# Tuning a minibinder against a Bro-N domain-containing protein

The target, a bacterial Bro-N domain-containing protein: MTNSIQIFNNPEFGNIRTLTEEDGTILFCEKDVAEALGYADTVNALKQHCRGVVKRHLIDSLGRTPEATFISEPDIYRLICASRLPSAQKFERWVFEEVLPASPSWQ

The starting minibinder, 83 residues long: SKFGLEIRFLGGQLMRRRPKLFKKIVEEGDKKYADEMIDFFIEYLKKNGFDVDEKEKRKKIRKNWRYVVRELRRIAKKKREKQ

Predicted structure:
Amino acid sequence: MTNSIQIFNNPEFGNIRTLTEEDGTILFCEKDVAEALGYADTVNALKQHCRGVVKRHLIDSLGRTPEATFISEPDIYRLICASRLPSAQKFERWVFEEVLPASPSWQ
Amino acid sequence: SKFGLEIRFLGGQLMRRRPKLFKKIVEEGDKKYADEMIDFFIEYLKKNGFDVDEKEKRKKIRKNWRYVVRELRRIAKKKREKQ
């Protein structure tokens, strides 16, 4: 359950790691989202804009279990609204039209 | 636009959490459903920590009702295409 990572790729936005919780809620890796939206300091972006963070341990390619921070849809919306990147609206459309509909929680 | 972004975000939540209301709005497009939808949007935003000017939000959505219905219909079409 805690290891059901999905990765969504977009040539413009890169790889976005996601998790699906038991209740069907999809969570997004905050660092991946913030980088895609052009935030230079993803830790600061998290502190300034996000409210409902979830921490999970991921197994990396070396078998290590680094902690990663995940956020839900309201926090993605906050990051999009605060982003100065001109393509932020394209990111929103991609997430809403491709990533979320492909998740189990939307089906 | 920023308004469009907001409607797509909240419309997706409406579709998941109030599917009967979402369906009525998409099928009928009738403004008589506007206040019930707006009440849901305001409640959802407040529960998730957003500051909400309720009078301004209600006024703007009601003023732009045809656009709002169009965006909700687009969401419904995208869901059907992904099934």

The site is mostly helical. The target's Pro74, Tyr77, Ile80 and Phe96 offer nonpolar surface, as does Trp106 in a loop, alongside the acidic Glu73, Glu92, Glu97 and Glu98. The binder meets them with helix 1, helix 4, and the end of helix 3 with its following loop.

Every structure and outcome here is computed, and none comes from a measurement. Each trial modifies the working design, meaning the best one so far.

## Gly12→Arg

What does arginine do in place of the binder's Gly12, which only grazes the target's Trp106? It is predicted to strengthen binding, and it enters the working design. Arg12 lies against the target's Phe96 and forms salt bridges with Glu92 and Glu97, while binder Leu5 gains contact with target Cys81. A side chain here probably covers surface that glycine leaves bare.

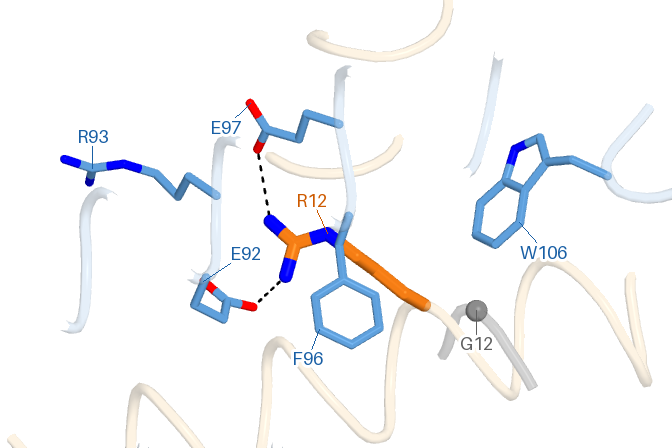
Gly12→Arg, with the old residue in gray, the new one in orange, and the target's Glu92, Phe96, Glu97 and Trp106 in blue. These views use one predicted model apiece and draw its polar contacts as dashes; the description keeps to bonds found in a majority of the models.

## Arg16→Ala + Tyr44→Asp

The binder's Arg16 pairs with target Glu73 and rests on Trp106, while its Tyr44 brushes target Pro74. What follows when they become alanine and aspartate? Predicted binding is reduced, so the pair is dropped. Neither new residue holds a steady contact, and the binder's Arg12 switches from target Glu97 to Glu73. Losing Arg16's interactions is a plausible cause, though Asp44 may contribute.

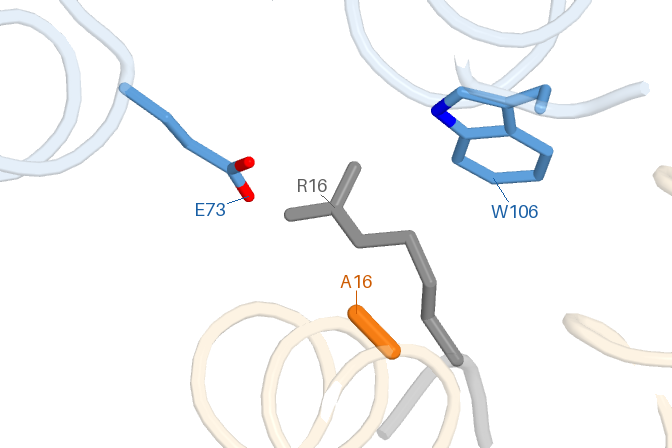
Arg16→Ala beside the target's Glu73 and Trp106.

## Glu6→Met + Lys82→Met

How do methionines fare in place of binder Glu6, which skims target Tyr77, and Lys82, which pairs with target Glu98? This variant is predicted to bind better, and both mutations stay. Met6 remains marginal, whereas Met82 settles against the target's Pro101. Nonpolar contact may be worth more here than a salt bridge, but the trial cannot apportion the gain.

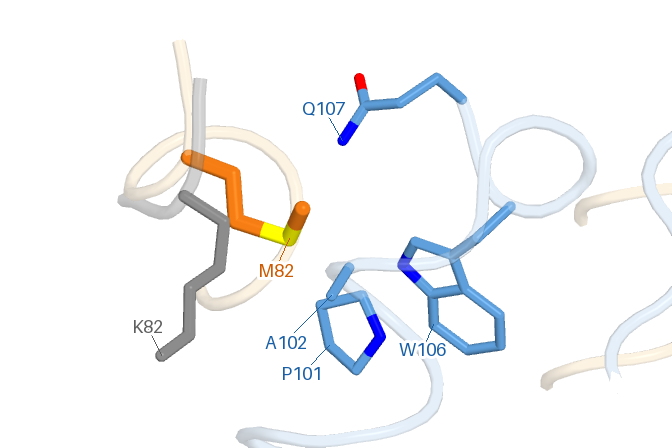
Lys82→Met near the target's Pro101 and Trp106, with the old binder laid onto the new pose.

## Phe50→Trp + Lys78→Trp

The binder's loop residue Phe50 nestles against target Pro74, Tyr77 and Arg78, and its Lys78 forms a salt bridge with target Glu97. What happens with tryptophan at both? Predicted binding falls sharply, and neither is kept. Trp50 meets the same partners, and Trp78 still touches Glu97 but cannot pair with its charge. The lost charge or the added bulk could be responsible.

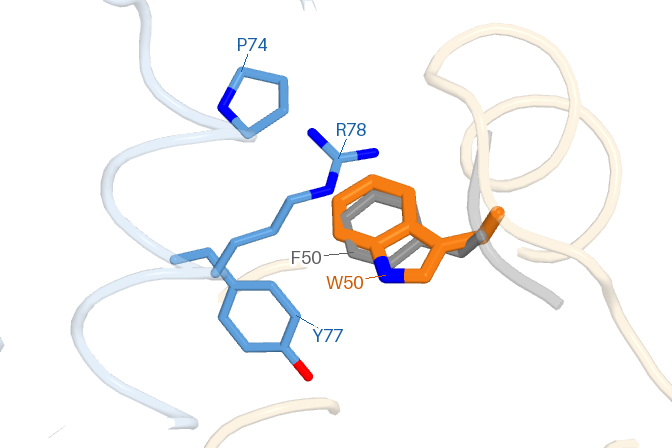
Phe50→Trp with the target's Pro74, Tyr77 and Arg78.

## Arg8→Ala + Arg12→Val

Both of these binder arginines pair with the target's Glu92. Arg8 also sits near the target's positive Arg93, and Arg12 leans on its Phe96 and Trp106. What if they shrink to alanine and valine? The change is predicted to strengthen binding and is carried forward.

Ala8 just reaches Glu92, and Val12 keeps the Phe96 contact. The binder's Glu71 and Arg74 now engage Arg93, as several other contacts shift. Relief of charge repulsion may help, as may a compact nonpolar group beside Phe96, but the two effects are not separated.

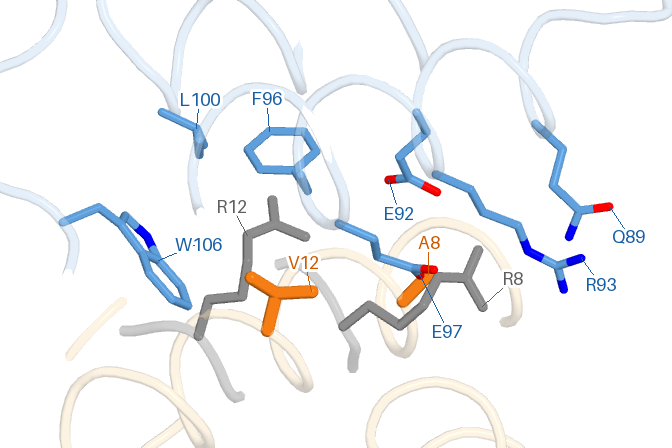
Arg8→Ala + Arg12→Val among the target's Glu92, Arg93, Phe96 and Trp106.

## Leu5→Pro

The binder's Leu5 fits against target Ile80, Cys81, Gln89 and Glu92. How does proline compare? It is predicted to bind far worse, so leucine stays. Of those partners, Pro5 retains only Gln89. Proline lacks leucine's reach and, with no backbone NH to donate, may also disturb helix 1.

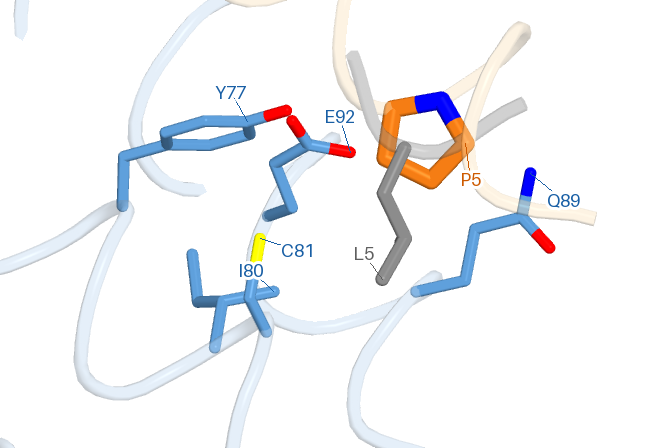
Leu5→Pro with the target's Ile80, Cys81, Gln89 and Glu92.

## Lys78→Tyr

In the working design, Lys78 now lies along the target's Glu98 and pairs with its charge. What does tyrosine do here? Predicted binding is greatly reduced, and the mutation is discarded. No reliable bound arrangement emerges, so new contacts cannot be read. Together with the tryptophan trial, this suggests that a flexible, positive side chain suits this acidic patch better than a ring.

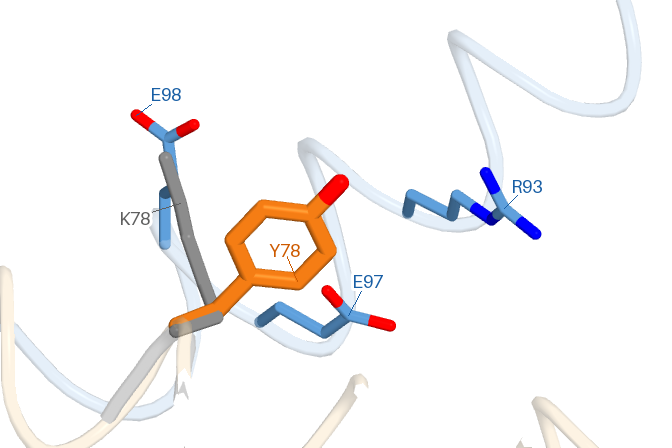
Lys78→Tyr laid onto the earlier design's pose, near the target's Arg93, Glu97 and Glu98.

## Leu5→Ala + Phe9→Tyr

The binder's Leu5 covers the target around Ile80 and Cys81, and its Phe9 meets target Glu73, Tyr77 and Phe96. What comes of trimming one to alanine and extending the other to tyrosine? The pair is predicted to weaken binding and is set aside.

Ala5 makes only glancing contacts. Tyr9 keeps the ring's partners and hydrogen-bonds to Glu73, which loses its salt bridge to binder Arg16. Lost packing probably outweighs the new hydrogen bonding, although either mutation could carry the cost.

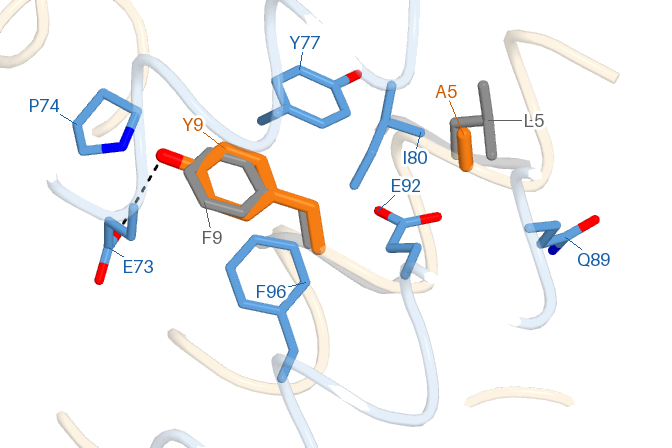
Leu5→Ala + Phe9→Tyr with the target's Glu73, Tyr77, Ile80 and Phe96.

## Arg74→Gly

The binder's Arg74 bridges to target Glu97 and lies against Arg93, despite their shared charge. What if its side chain goes? Predicted binding drops steeply, and arginine is retained. Gly74 has no lasting contact with the target. Any relief from repulsion seems too small to offset the lost salt bridge and glycine's tendency to loosen a helix.

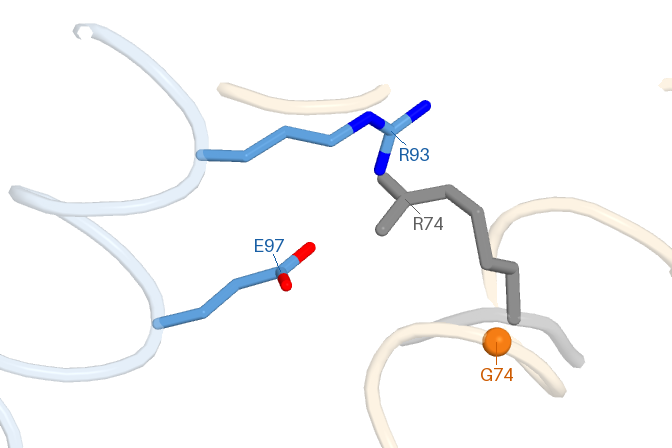
Arg74→Gly beside the target's Arg93 and Glu97.

## Gly4→Gln + Ile75→Met

The binder's Gly4 has no stable partner on the target, and its Ile75 only grazes target Glu97. What do glutamine and methionine change? Predicted binding is improved, and both join the working design. Gln4 brushes the target's Gln89 and Glu92, Met75 rests on Glu97, and binder Ala8 sits more firmly against Glu92. Closer packing or a steadier helix 1 could explain the gain.

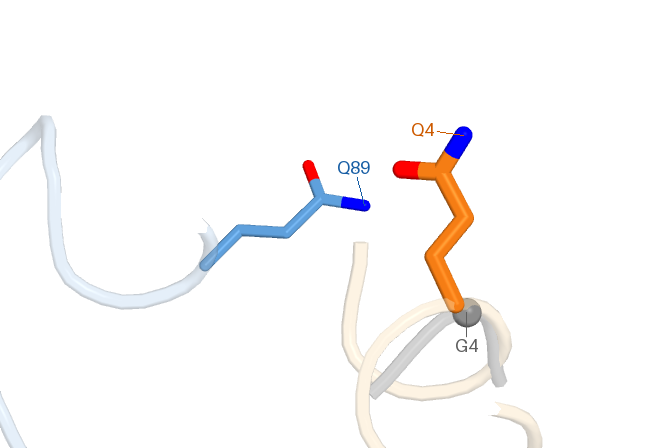
Gly4→Gln near the target's Gln89.

## Tyr44→Met

What happens when methionine replaces the binder's Tyr44, which has only faint contact with target Glu73 and Pro74? The variant is predicted to bind much worse and is not kept. It cannot be placed on the target with confidence. Tyrosine's sparse contacts do not explain this; perhaps it supports the binder's own fold.

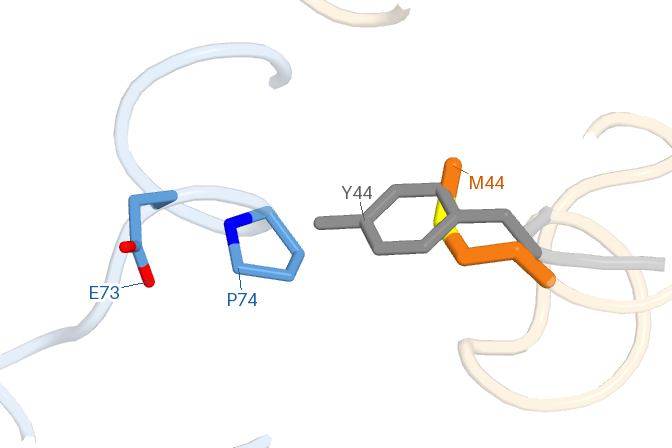
Tyr44→Met with the target's Glu73 and Pro74.

## Gln13→Glu + Tyr44→Phe

The binder's Gln13 hydrogen-bonds to target Glu73, which Tyr44 also skims. How do their close relatives, glutamate and phenylalanine, fare? They are predicted to weaken binding greatly, and the working design stands. Glu13 puts a negative charge beside Glu73, and Phe44 makes no steady contact. Repulsion is a likely culprit, though tyrosine's missing hydroxyl may matter too.

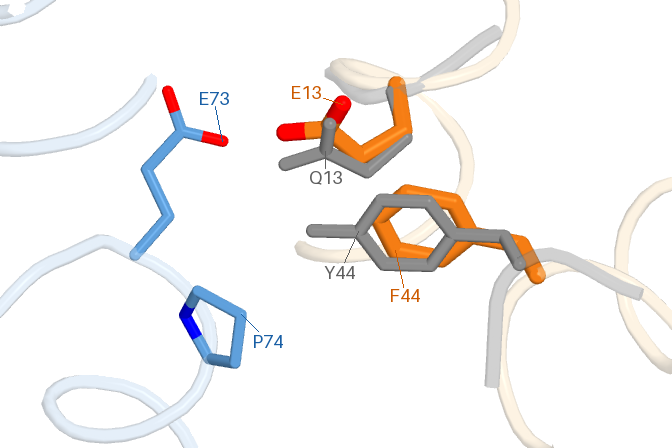
Gln13→Glu + Tyr44→Phe beside the target's Glu73 and Pro74.

## Phe50→Ile + Arg74→His

Binder Phe50 covers target Pro74, Tyr77 and Arg78, while binder Arg74 engages target Arg93 and Glu97. What is the effect of isoleucine and histidine? Predicted binding is much reduced, and both are rejected. The modelled complex is too uncertain to interpret. Losing the aromatic ring may hurt, and a shorter, mostly neutral histidine would probably struggle to replace arginine's salt bridge.

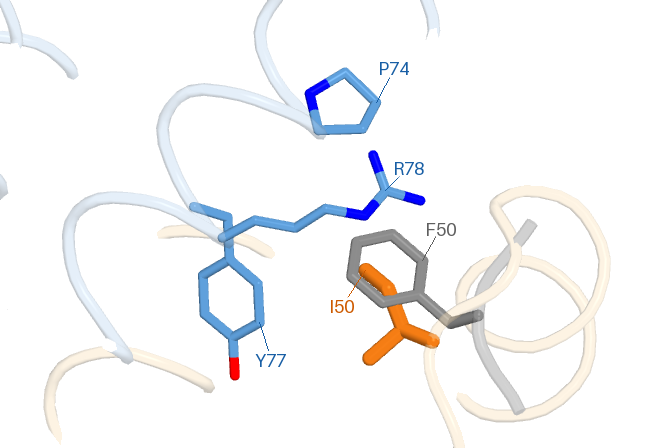
Phe50→Ile with the target's Pro74, Tyr77 and Arg78.

## Val12→His

The binder's Val12 now touches both Phe96 and Trp106 on the target. How does histidine compare? Predicted binding is essentially unchanged, so valine remains. His12 keeps the Phe96 contact, which may be enough to offset the packing lost here and at binder Ala8 and Met75.

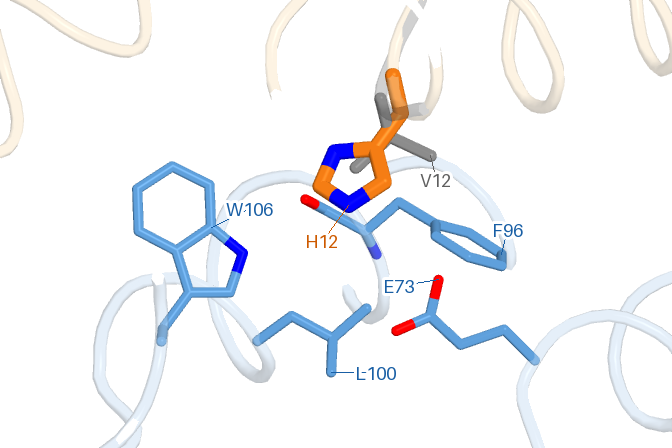
Val12→His near the target's Phe96, Leu100 and Trp106.

## Val12→Lys

And what if lysine takes Val12's place against those same target rings? It is predicted to bind far worse, and valine again stays. Lys12 reaches both rings and pairs with target Glu97, but binder Leu5, Ala8 and Met75 lose packing against target Cys81, Glu92 and Glu97, respectively.

Those losses are at best a partial explanation, since histidine shares some of them. Nor is charge alone a likely cause, as arginine improved on glycine here in an earlier setting.

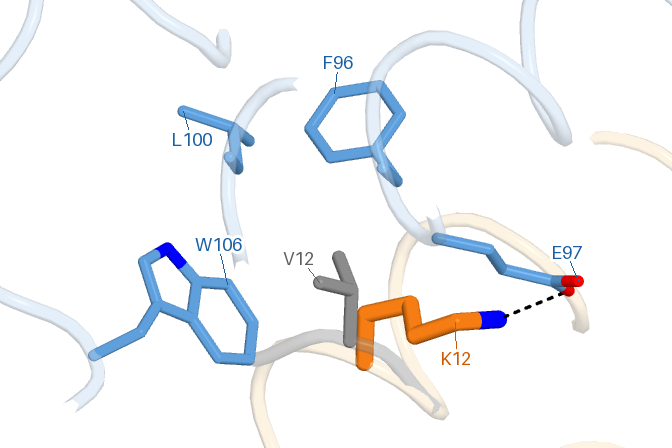
Val12→Lys with the target's Phe96, Glu97 and Trp106.

## Tyr44→Arg

The binder's Tyr44 lies just within reach of target Glu73 and Pro74. What does arginine do there? Predicted binding is severely reduced, and tyrosine is kept. As with methionine, no dependable pose is found, again suggesting a role for Tyr44 beyond its target contacts.

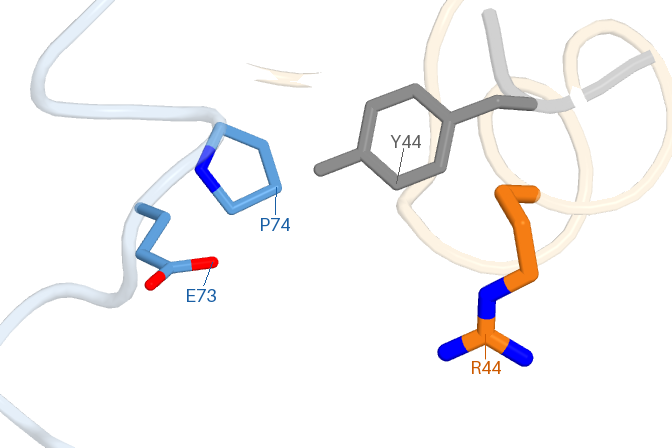
Tyr44→Arg beside the target's Glu73 and Pro74.

## The resulting design

The best design overall carries Gly4→Gln + Glu6→Met + Arg8→Ala + Gly12→Val + Ile75→Met + Lys82→Met. It is predicted to bind far better than the start, with a confidently modelled interface.

Its sequence: SKFQLMIAFLGVQLMRRRPKLFKKIVEEGDKKYADEMIDFFIEYLKKNGFDVDEKEKRKKIRKNWRYVVRELRRMAKKKREMQ

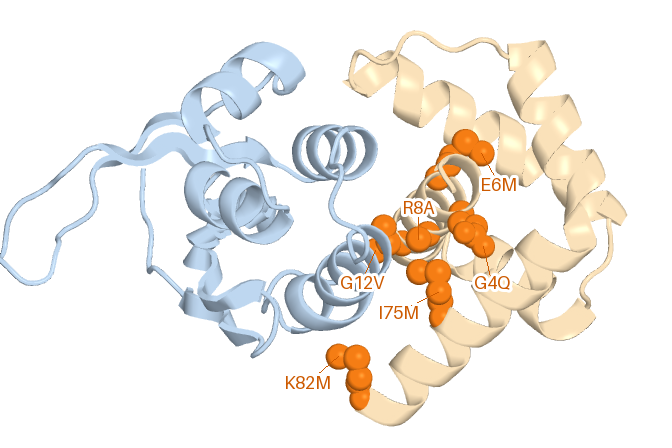
The whole final complex, with the target in pale blue, the binder in pale orange, and side chains that differ from the start as orange spheres.

## What this target wants from a binder

The predictions favor a nonpolar face on helix 1: Leu5 against the target's Ile80 and Cys81, Phe9 against its Tyr77 and Phe96, and valine or histidine at position 12, also on Phe96. In the binder's loop, Phe50 covers target Pro74, Tyr77 and Arg78. Ala8, Gln4 and methionines at 6, 75 and 82 accompany predicted gains, though each arrives as part of a pair.

Around that core, the favored designs complement the target's acids, with Gln13 and Arg16 meeting target Glu73, Arg74 meeting Glu97, and Lys78 meeting Glu98. The binder's Glu71 pairs with target Arg93.

The predictions argue against proline at binder position 5, lysine at 12, glycine at 74 and tyrosine at 78. Paired trials also cast doubt on alanine at 5 or 16, an acid at 13, and replacing Phe50. Finally, they favor keeping Tyr44, however little of the target it touches.